Q: A tryptophan sits among tyrosines and loops at the site we are looking at on a DUF3828 domain-containing protein from Bacteroides.

The target's sequence is: MKKILFLYIIHLGFALQSIQIQACCLEDNTKTIQFIKDFYANYVFGTKNYVPAVKKHCTAKLQKQLKDKYEFDGEGYAIWNFRTGTLQDGPNDISKVTSVVALGNGLYKVSFIDMGIKGNRTLKIIYVNGTLKFDAIK

The starting minibinder, of 90 residues, is: GVVEDFEKKIEEYEKLADYLLENKDTEEGKKLLNAYMNLIYRIVAYTFHAKEKAEKSEGEEKEKYKELKKKLKELMKQAMEDQKEFKAAL

Predicted complex (target, then binder):
Amino acid sequence: MKKILFLYIIHLGFALQSIQIQACCLEDNTKTIQFIKDFYANYVFGTKNYVPAVKKHCTAKLQKQLKDKYEFDGEGYAIWNFRTGTLQDGPNDISKVTSVVALGNGLYKVSFIDMGIKGNRTLKIIYVNGTLKFDAIK
Amino acid sequence: GVVEDFEKKIEEYEKLADYLLENKDTEEGKKLLNAYMNLIYRIVAYTFHAKEKAEKSEGEEKEKYKELKKKLKELMKQAMEDQKEFKAAL
Repeated sequence: MKKILFLYIIHLGFALQSIQIQACCLEDNTKTIQFIKDFYANYVFGTKNYVPAVKKHCTAKLQKQLKDKYEFDGEGYAIWNFRTGTLQDGPNDISKVTSVVALGNGLYKVSFIDMGIKGNRTLKIIYVNGTLKFDAIK
Repeated sequence: GVVEDFEKKIEEYEKLADYLLENKDTEEGKKLLNAYMNLIYRIVAYTFHAKEKAEKSEGEEKEKYKELKKKLKELMKQAMEDQKEFKAAL
């Protein structure tokens, strides 16, 4: 009787610890997933001023990489690197995020419809002085 | 070609500039502004494609894509300058 109860308590403890670890990981990812969704809704697929968005929400490293890629001094031009390019018009102008999935190690796969065409990006997110920022786009 | 198609579409939105500014908070105005942003994105996507093709190509094909990239970059500058007028009102 006592030995069976002790084993039951040990198994319950492991189950509770596993639940707490899952909840902690889900809560951390939940904040970052919402950050990504808001950024896309407001600036990538939305109409809010994207010019300061790269400056505010991207690390200095990423800002430099994005600026170098464009080969000229476009204001917030790098925001378009969050989208997938298409060489033909899509069937419509509907663009929206369909899912954001944590991949581990600060990596997130964002899937979306972009002008009616499915696309995705892998994003690296880090904290800088307590603030979430994009550090890479793959 | 592609450059001329983009030029025509940009001209259409330039003709709508006053309407877009007056209606920026309506659902129709938001849809039109978003469509204009998507047009600029398509120009960016074609510019990257032309850049990649130029880098991977040789001879006449390389020069063809270099010229396409140059034309698309000039068109993108024009569109971005026009867009500043819309954004300044927001």

How do they meet?

A: The binder's second helix lies across that tryptophan, target W80, with the third helix alongside. Structures and outcomes alike are computed, so a prediction rather than an experiment settles each comparison. Every replacement is made in the binder, on the best design so far, called the template.

Q: What does A35Y do?

A: A35, in helix 2, only grazes target D93. The variant ranks worse. The model cannot place it reliably, so crowding by the larger ring is only a guess.

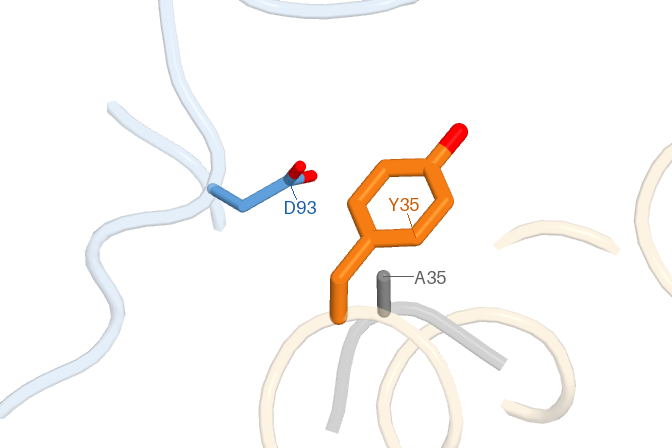
A35Y beside target D93, with the old side chain gray, the new one orange and target residues blue. These views use one predicted model apiece and draw its polar contacts as dashes; the discussion ignores those that don't recur across predictions.

Q: And R42K with K87E?

A: Binder R42 forms salt bridges with target D89 and D93, and K87, in helix 3, rests on target Y50. Predicted affinity is about unchanged, so the template stays. K42 still pairs with target D89, while E87 meets target K48 and N49. Keeping a positive charge at 42 may cushion the change.

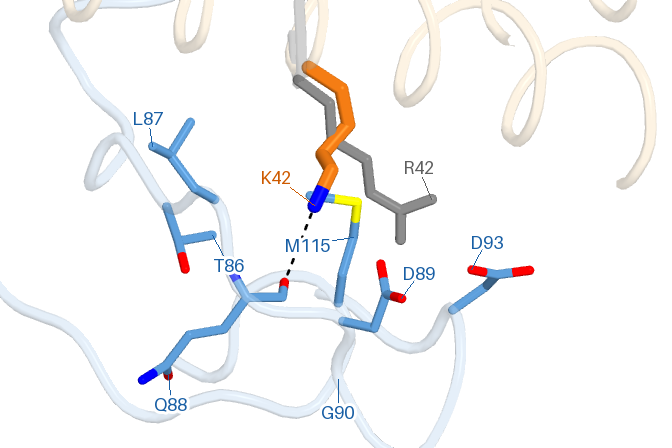
R42K with target Q88, D89, D93 and M115.

Q: What about R42N with H49I?

A: R42 holds those salt bridges, and H49, farther along helix 2, lies against target L87. This variant is less likely to bind, by the model, and has no dependable placement. Losing the charge is a plausible cause, though the replacements are not separated.

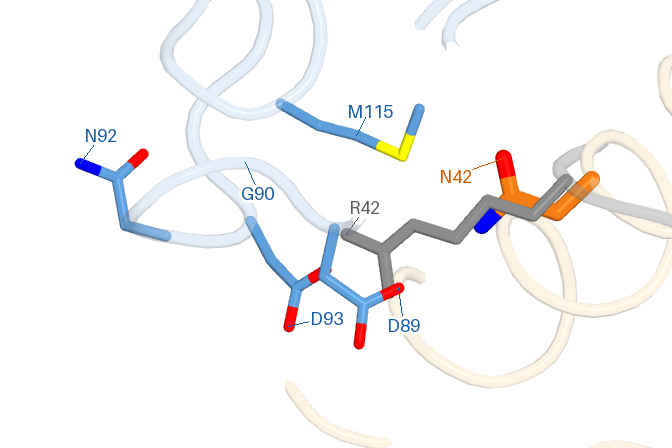
R42N, overlaid on the template's pose, with target D89, D93 and M115.

Q: How do A45V and Y46H fare?

A: In helix 2, A45 touches target G85, and Y46 contacts target L87 and hydrogen-bonds to its backbone. Predicted affinity increases, and this becomes the template. V45 reaches both target residues, while H46 keeps the L87 contact without the bond. Valine may fill the space against this loop better, but either replacement could be responsible.

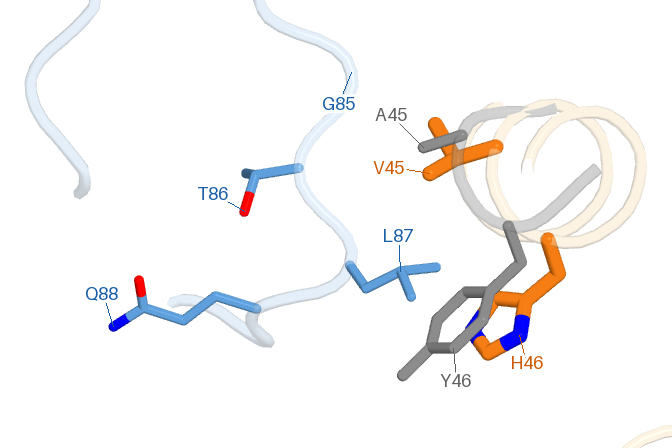
A45V and Y46H with target G85, T86, L87 and Q88.

Q: What happens with N34L and K51Q?

A: Toward opposite ends of helix 2, N34 bonds to the backbone of target D93 and K51 forms a salt bridge with target E71. The pair ranks far worse. No trustworthy complex emerges, so there are no new contacts to explain the drop.

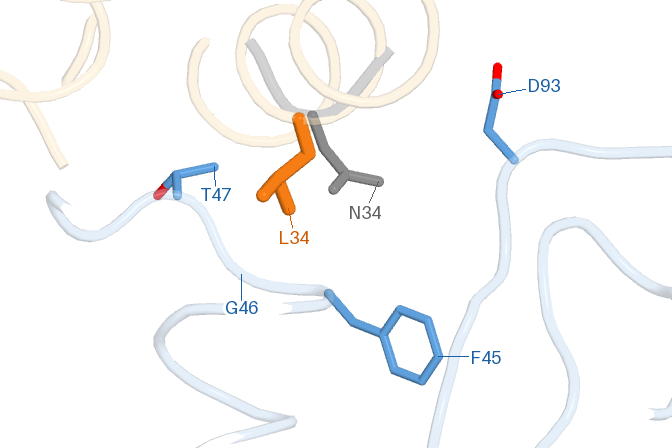
N34L, overlaid on the template's pose, with target F45, T47 and D93.

Q: And F48Y with H49Y?

A: Binder F48 leans on target Y70, and H49 on target L87. The ranking hardly moves, and neither replacement is kept. Both tyrosines retain those partners, suggesting that one ring serves about as well as another here. Binder R42 loses its salt bridge to target D93.

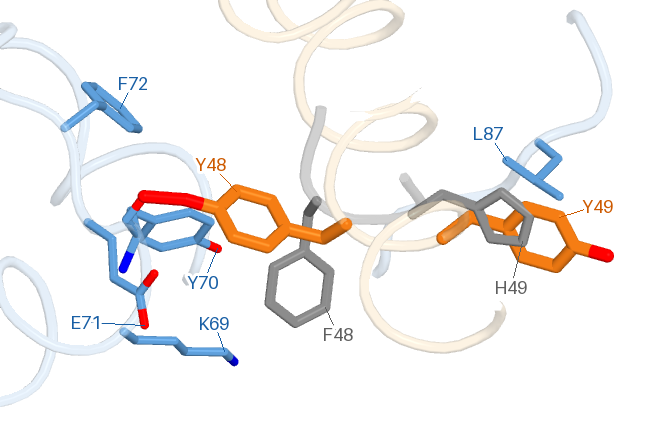
F48Y and H49Y with target Y70, F72 and L87.

Q: What of N38H, K51H and M76I together?

A: Binder N38 hydrogen-bonds to target R83 and D93, K51 pairs with target E71, and M76, in helix 3, touches target F72. Predicted affinity decreases sharply. The binder's position becomes uncertain, and any of the three could be at fault.

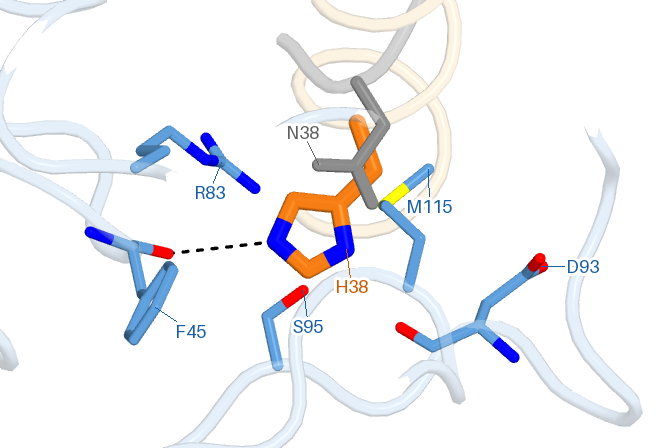
N38H with target R83, D93 and M115.

Q: What does N38F do alone?

A: Besides making those hydrogen bonds, N38 sits against target M115. The variant is predicted to bind far worse, with no reliable arrangement. Phenylalanine is bulky and its ring cannot make those bonds, so this spot probably suits a small polar side chain, which also fits the N38H variant.

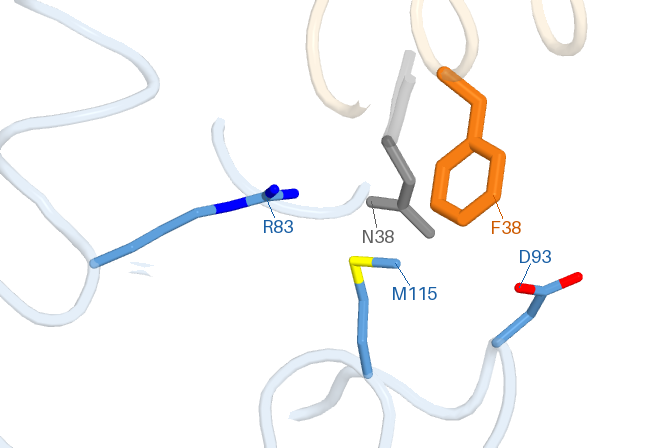
N38F with target R83, D93 and M115.

Q: How about M37R with K51R?

A: M37, in helix 2, just brushes target G46, and K51 pairs with target E71. The variant ranks level with the template and is set aside. R37 rests on target G46, and R51 trades the salt bridge for a bond to the backbone of target K69. Contacts lost elsewhere may offset any gain.

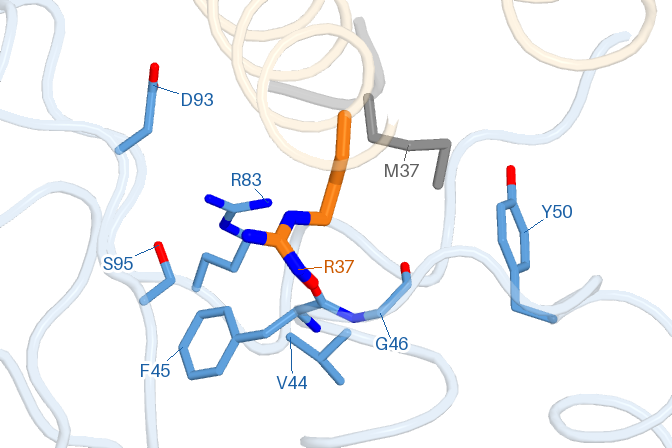
M37R with target V44, G46 and Y50.

Q: And M37H, V44F and H49E?

A: M37 has only that glancing contact, binder V44 touches target W80, and H49 touches target L87. By the model, this variant is far more likely to bind, and it becomes the template. H37 hydrogen-bonds to the target backbone at Y43, V44 and G46 and nestles against target T47, Y50 and W80. F44 spans target Y70, F72 and W80, while E49 stays on target L87. The two new rings probably drive the gain, though this variant cannot apportion it.

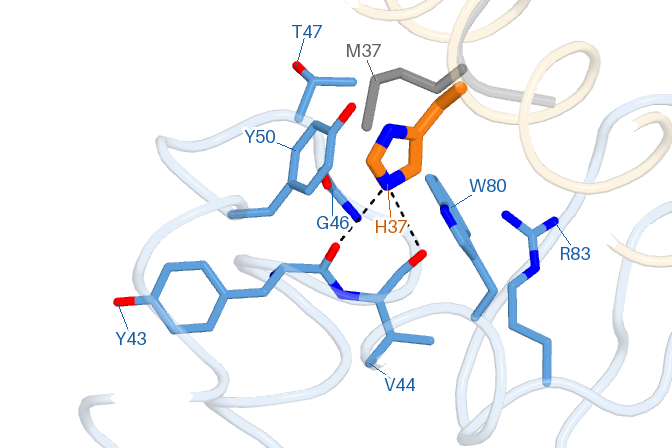
M37H with target Y43, V44, G46, Y50 and W80.

Q: What comes of L33F, K51E and Q83R?

A: Binder L33 skims target T47, K51 contacts target E71 and the backbone of target K69, and Q83, in helix 3, bonds to target Y50. The result ranks far worse. F33 lies on target T47, binder R83 only grazes it, and E51 has no lasting partner. Repulsion between E51 and target E71 may contribute, as may the lost Y50 bond.

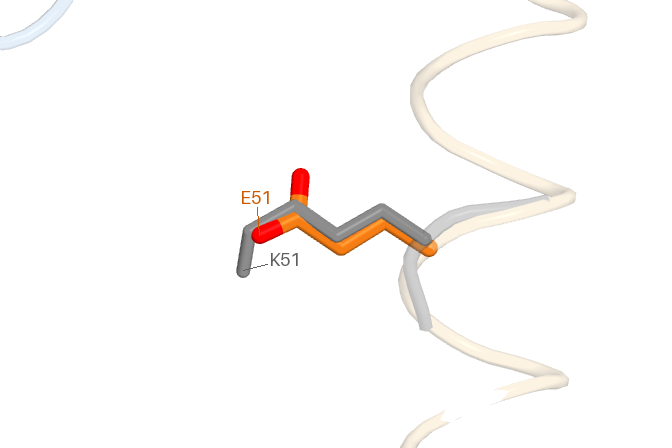
K51E, with the template overlaid on the variant's pose and no target residue near enough to draw.

Q: What about E49H with K51Q?

A: E49 rests on target L87, and K51 meets target K69 and E71. The variant is predicted to bind better and takes over as template. H49 keeps the same partner, and Q51 bonds to the target backbone at both K69 and E71. A neutral amide may suit that backbone, though removing the charge at 49 could also help. K51Q was part of a much poorer variant earlier, so context seems to matter.

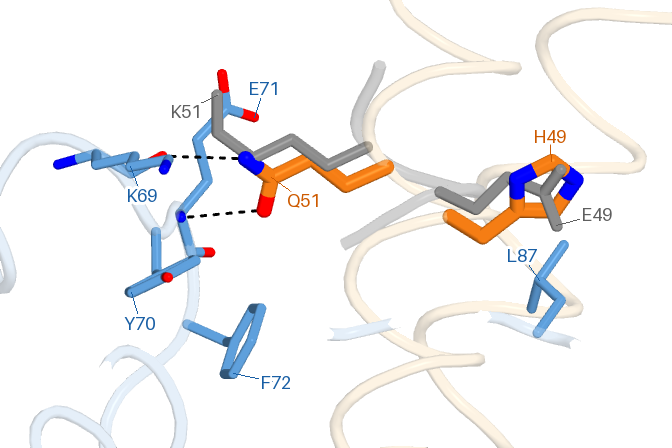
K51Q and E49H with target K69, E71 and L87.

Q: And H37W with Y41V?

A: H37 holds its backbone bonds, while Y41, one helical turn along, lies against target W80 and R83 and bonds to the backbone of target G85. There is a large decrease in predicted affinity. W37 keeps only the V44 bond to the target backbone, and V41 still touches target W80 and R83 but loses G85. Tryptophan may be too large, valine too short, or both.

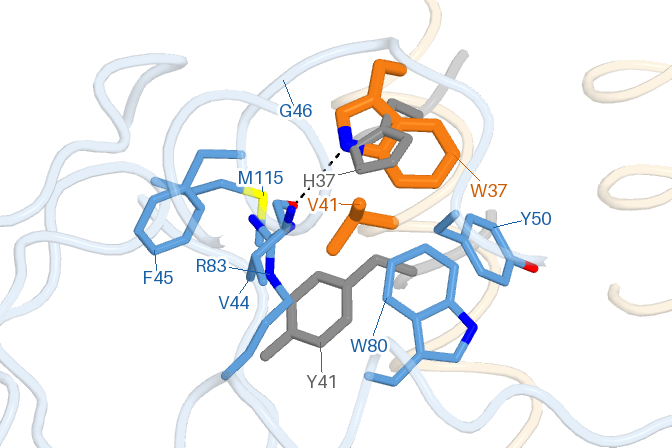
H37W and Y41V with target V44, Y50, W80 and R83.

Q: What does H37M do by itself?

A: H37 bonds to target Y43, V44 and G46 and touches target Y50 and W80. Restoring methionine makes the design far less likely to bind, by the model. M37 contacts only target T47. This isolates histidine's value, which probably comes from a compact ring able to hydrogen-bond to the backbone.

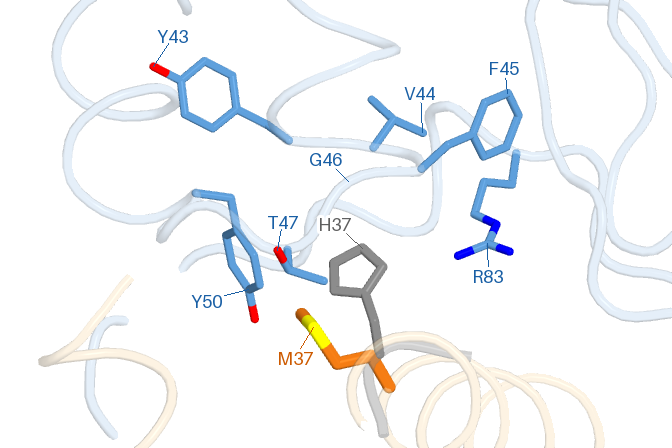
H37M with target Y43, V44, G46 and T47.

Q: And N34L by itself?

A: In this template, N34 makes only faint contact with target F45, T47 and D93. The variant ranks better and is carried forward. L34 settles on target T47. Asparagine's earlier bond to target D93 is already gone, so leucine may now add nonpolar contact at little cost.

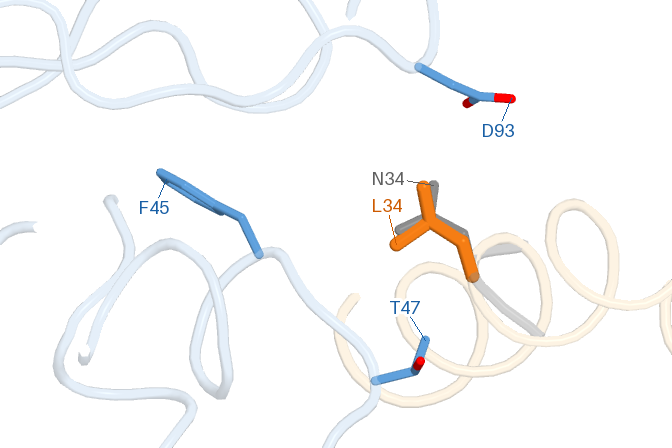
N34L with target F45, T47 and D93.

Q: How does I40R fare?

A: I40, in helix 2, sits against target W80. Predicted affinity decreases steeply. R40 still touches the tryptophan, but binder H37, F44 and Q51 each lose a contact. A long, charged side chain here seems to unsettle the surrounding fit.

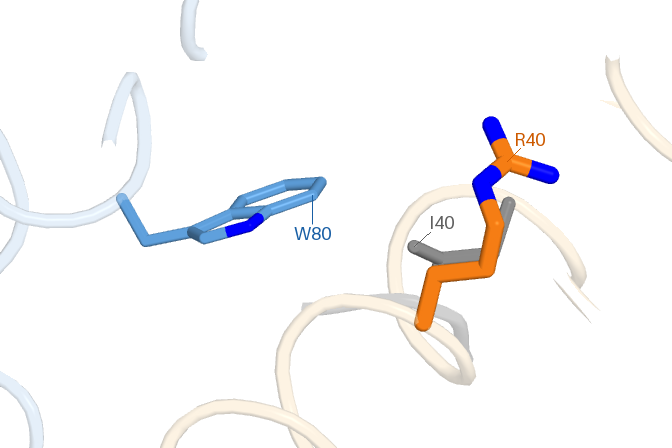
I40R with target W80.

Q: What about H37E with I40M?

A: H37 bonds to the target backbone, and both old residues touch target W80. This pair is predicted to bind far worse. M40 keeps its contact, whereas E37 loses the bonds and scarcely reaches target G46, Y50 and W80. Given H37M, losing histidine is the likelier cause.

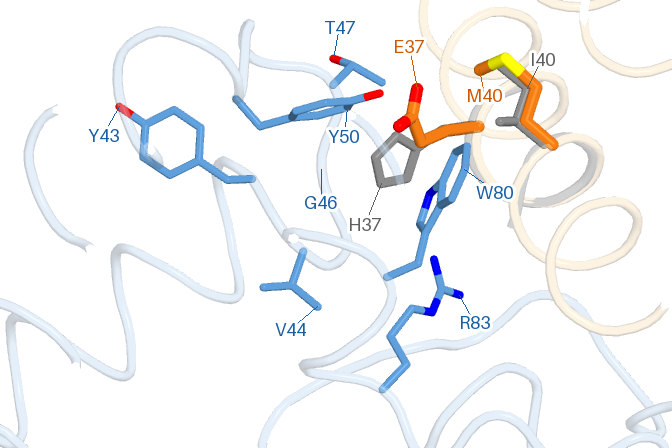
H37E and I40M with target Y43, V44, G46, Y50 and W80.

Q: And F44V with H49D?

A: F44 lies among target Y70, F72, Y77 and W80, and H49 on target L87. The variant ranks worse. Binder V44 reaches only the tryptophan, while D49 keeps its partner. Lost aromatic contact is a likely reason, although the new negative charge may share the blame.

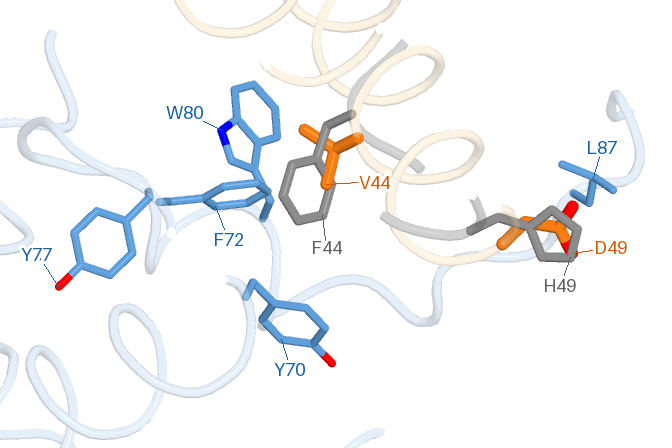
F44V and H49D with target Y70, F72, Y77, W80 and L87.

Q: Which design ranks best overall?

A: The one carrying N34L, M37H, V44F, A45V, Y46H and K51Q. It is predicted to bind far better than the start, and the model is confident of its interface.

Its sequence is: GVVEDFEKKIEEYEKLADYLLENKDTEEGKKLLLAYHNLIYRIFVHTFHAQEKAEKSEGEEKEKYKELKKKLKELMKQAMEDQKEFKAAL

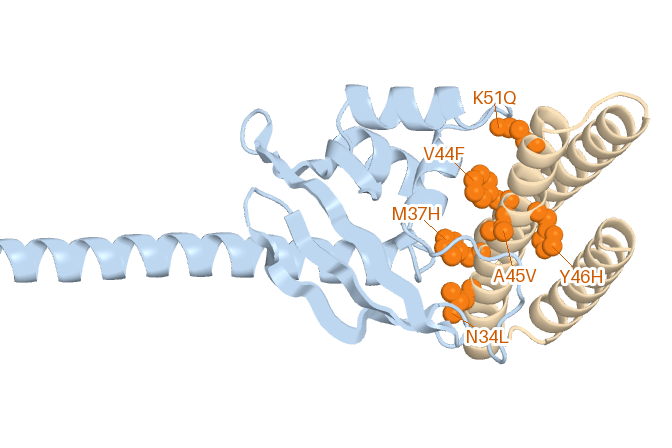
The whole final complex, with the target pale blue, the binder pale orange and side chains that differ from the start as orange spheres.

Q: What does this target want from a binder?

A: The predictions favor a helix 2 that surrounds target W80 with nonpolar side chains and hydrogen-bonds to the nearby backbone. Single replacements give the clearest support to histidine at binder position 37, a small polar asparagine at 38, a nonpolar isoleucine at 40 and, in this setting, leucine at 34.

Combined replacements suggest, less firmly, tyrosine at 41, a positive charge at 42 facing target D89, phenylalanine at 44 among the target's aromatic rings, valine at 45 with histidine at 46, and glutamine at 51. Positions 48 and 49 tolerate tyrosines.

The predictions disfavor giving up H37, putting a ring at 38, or placing tyrosine at 35 or arginine at 40. More tentatively, they argue against shrinking 41 or 44 and against an acid at 51, next to target E71.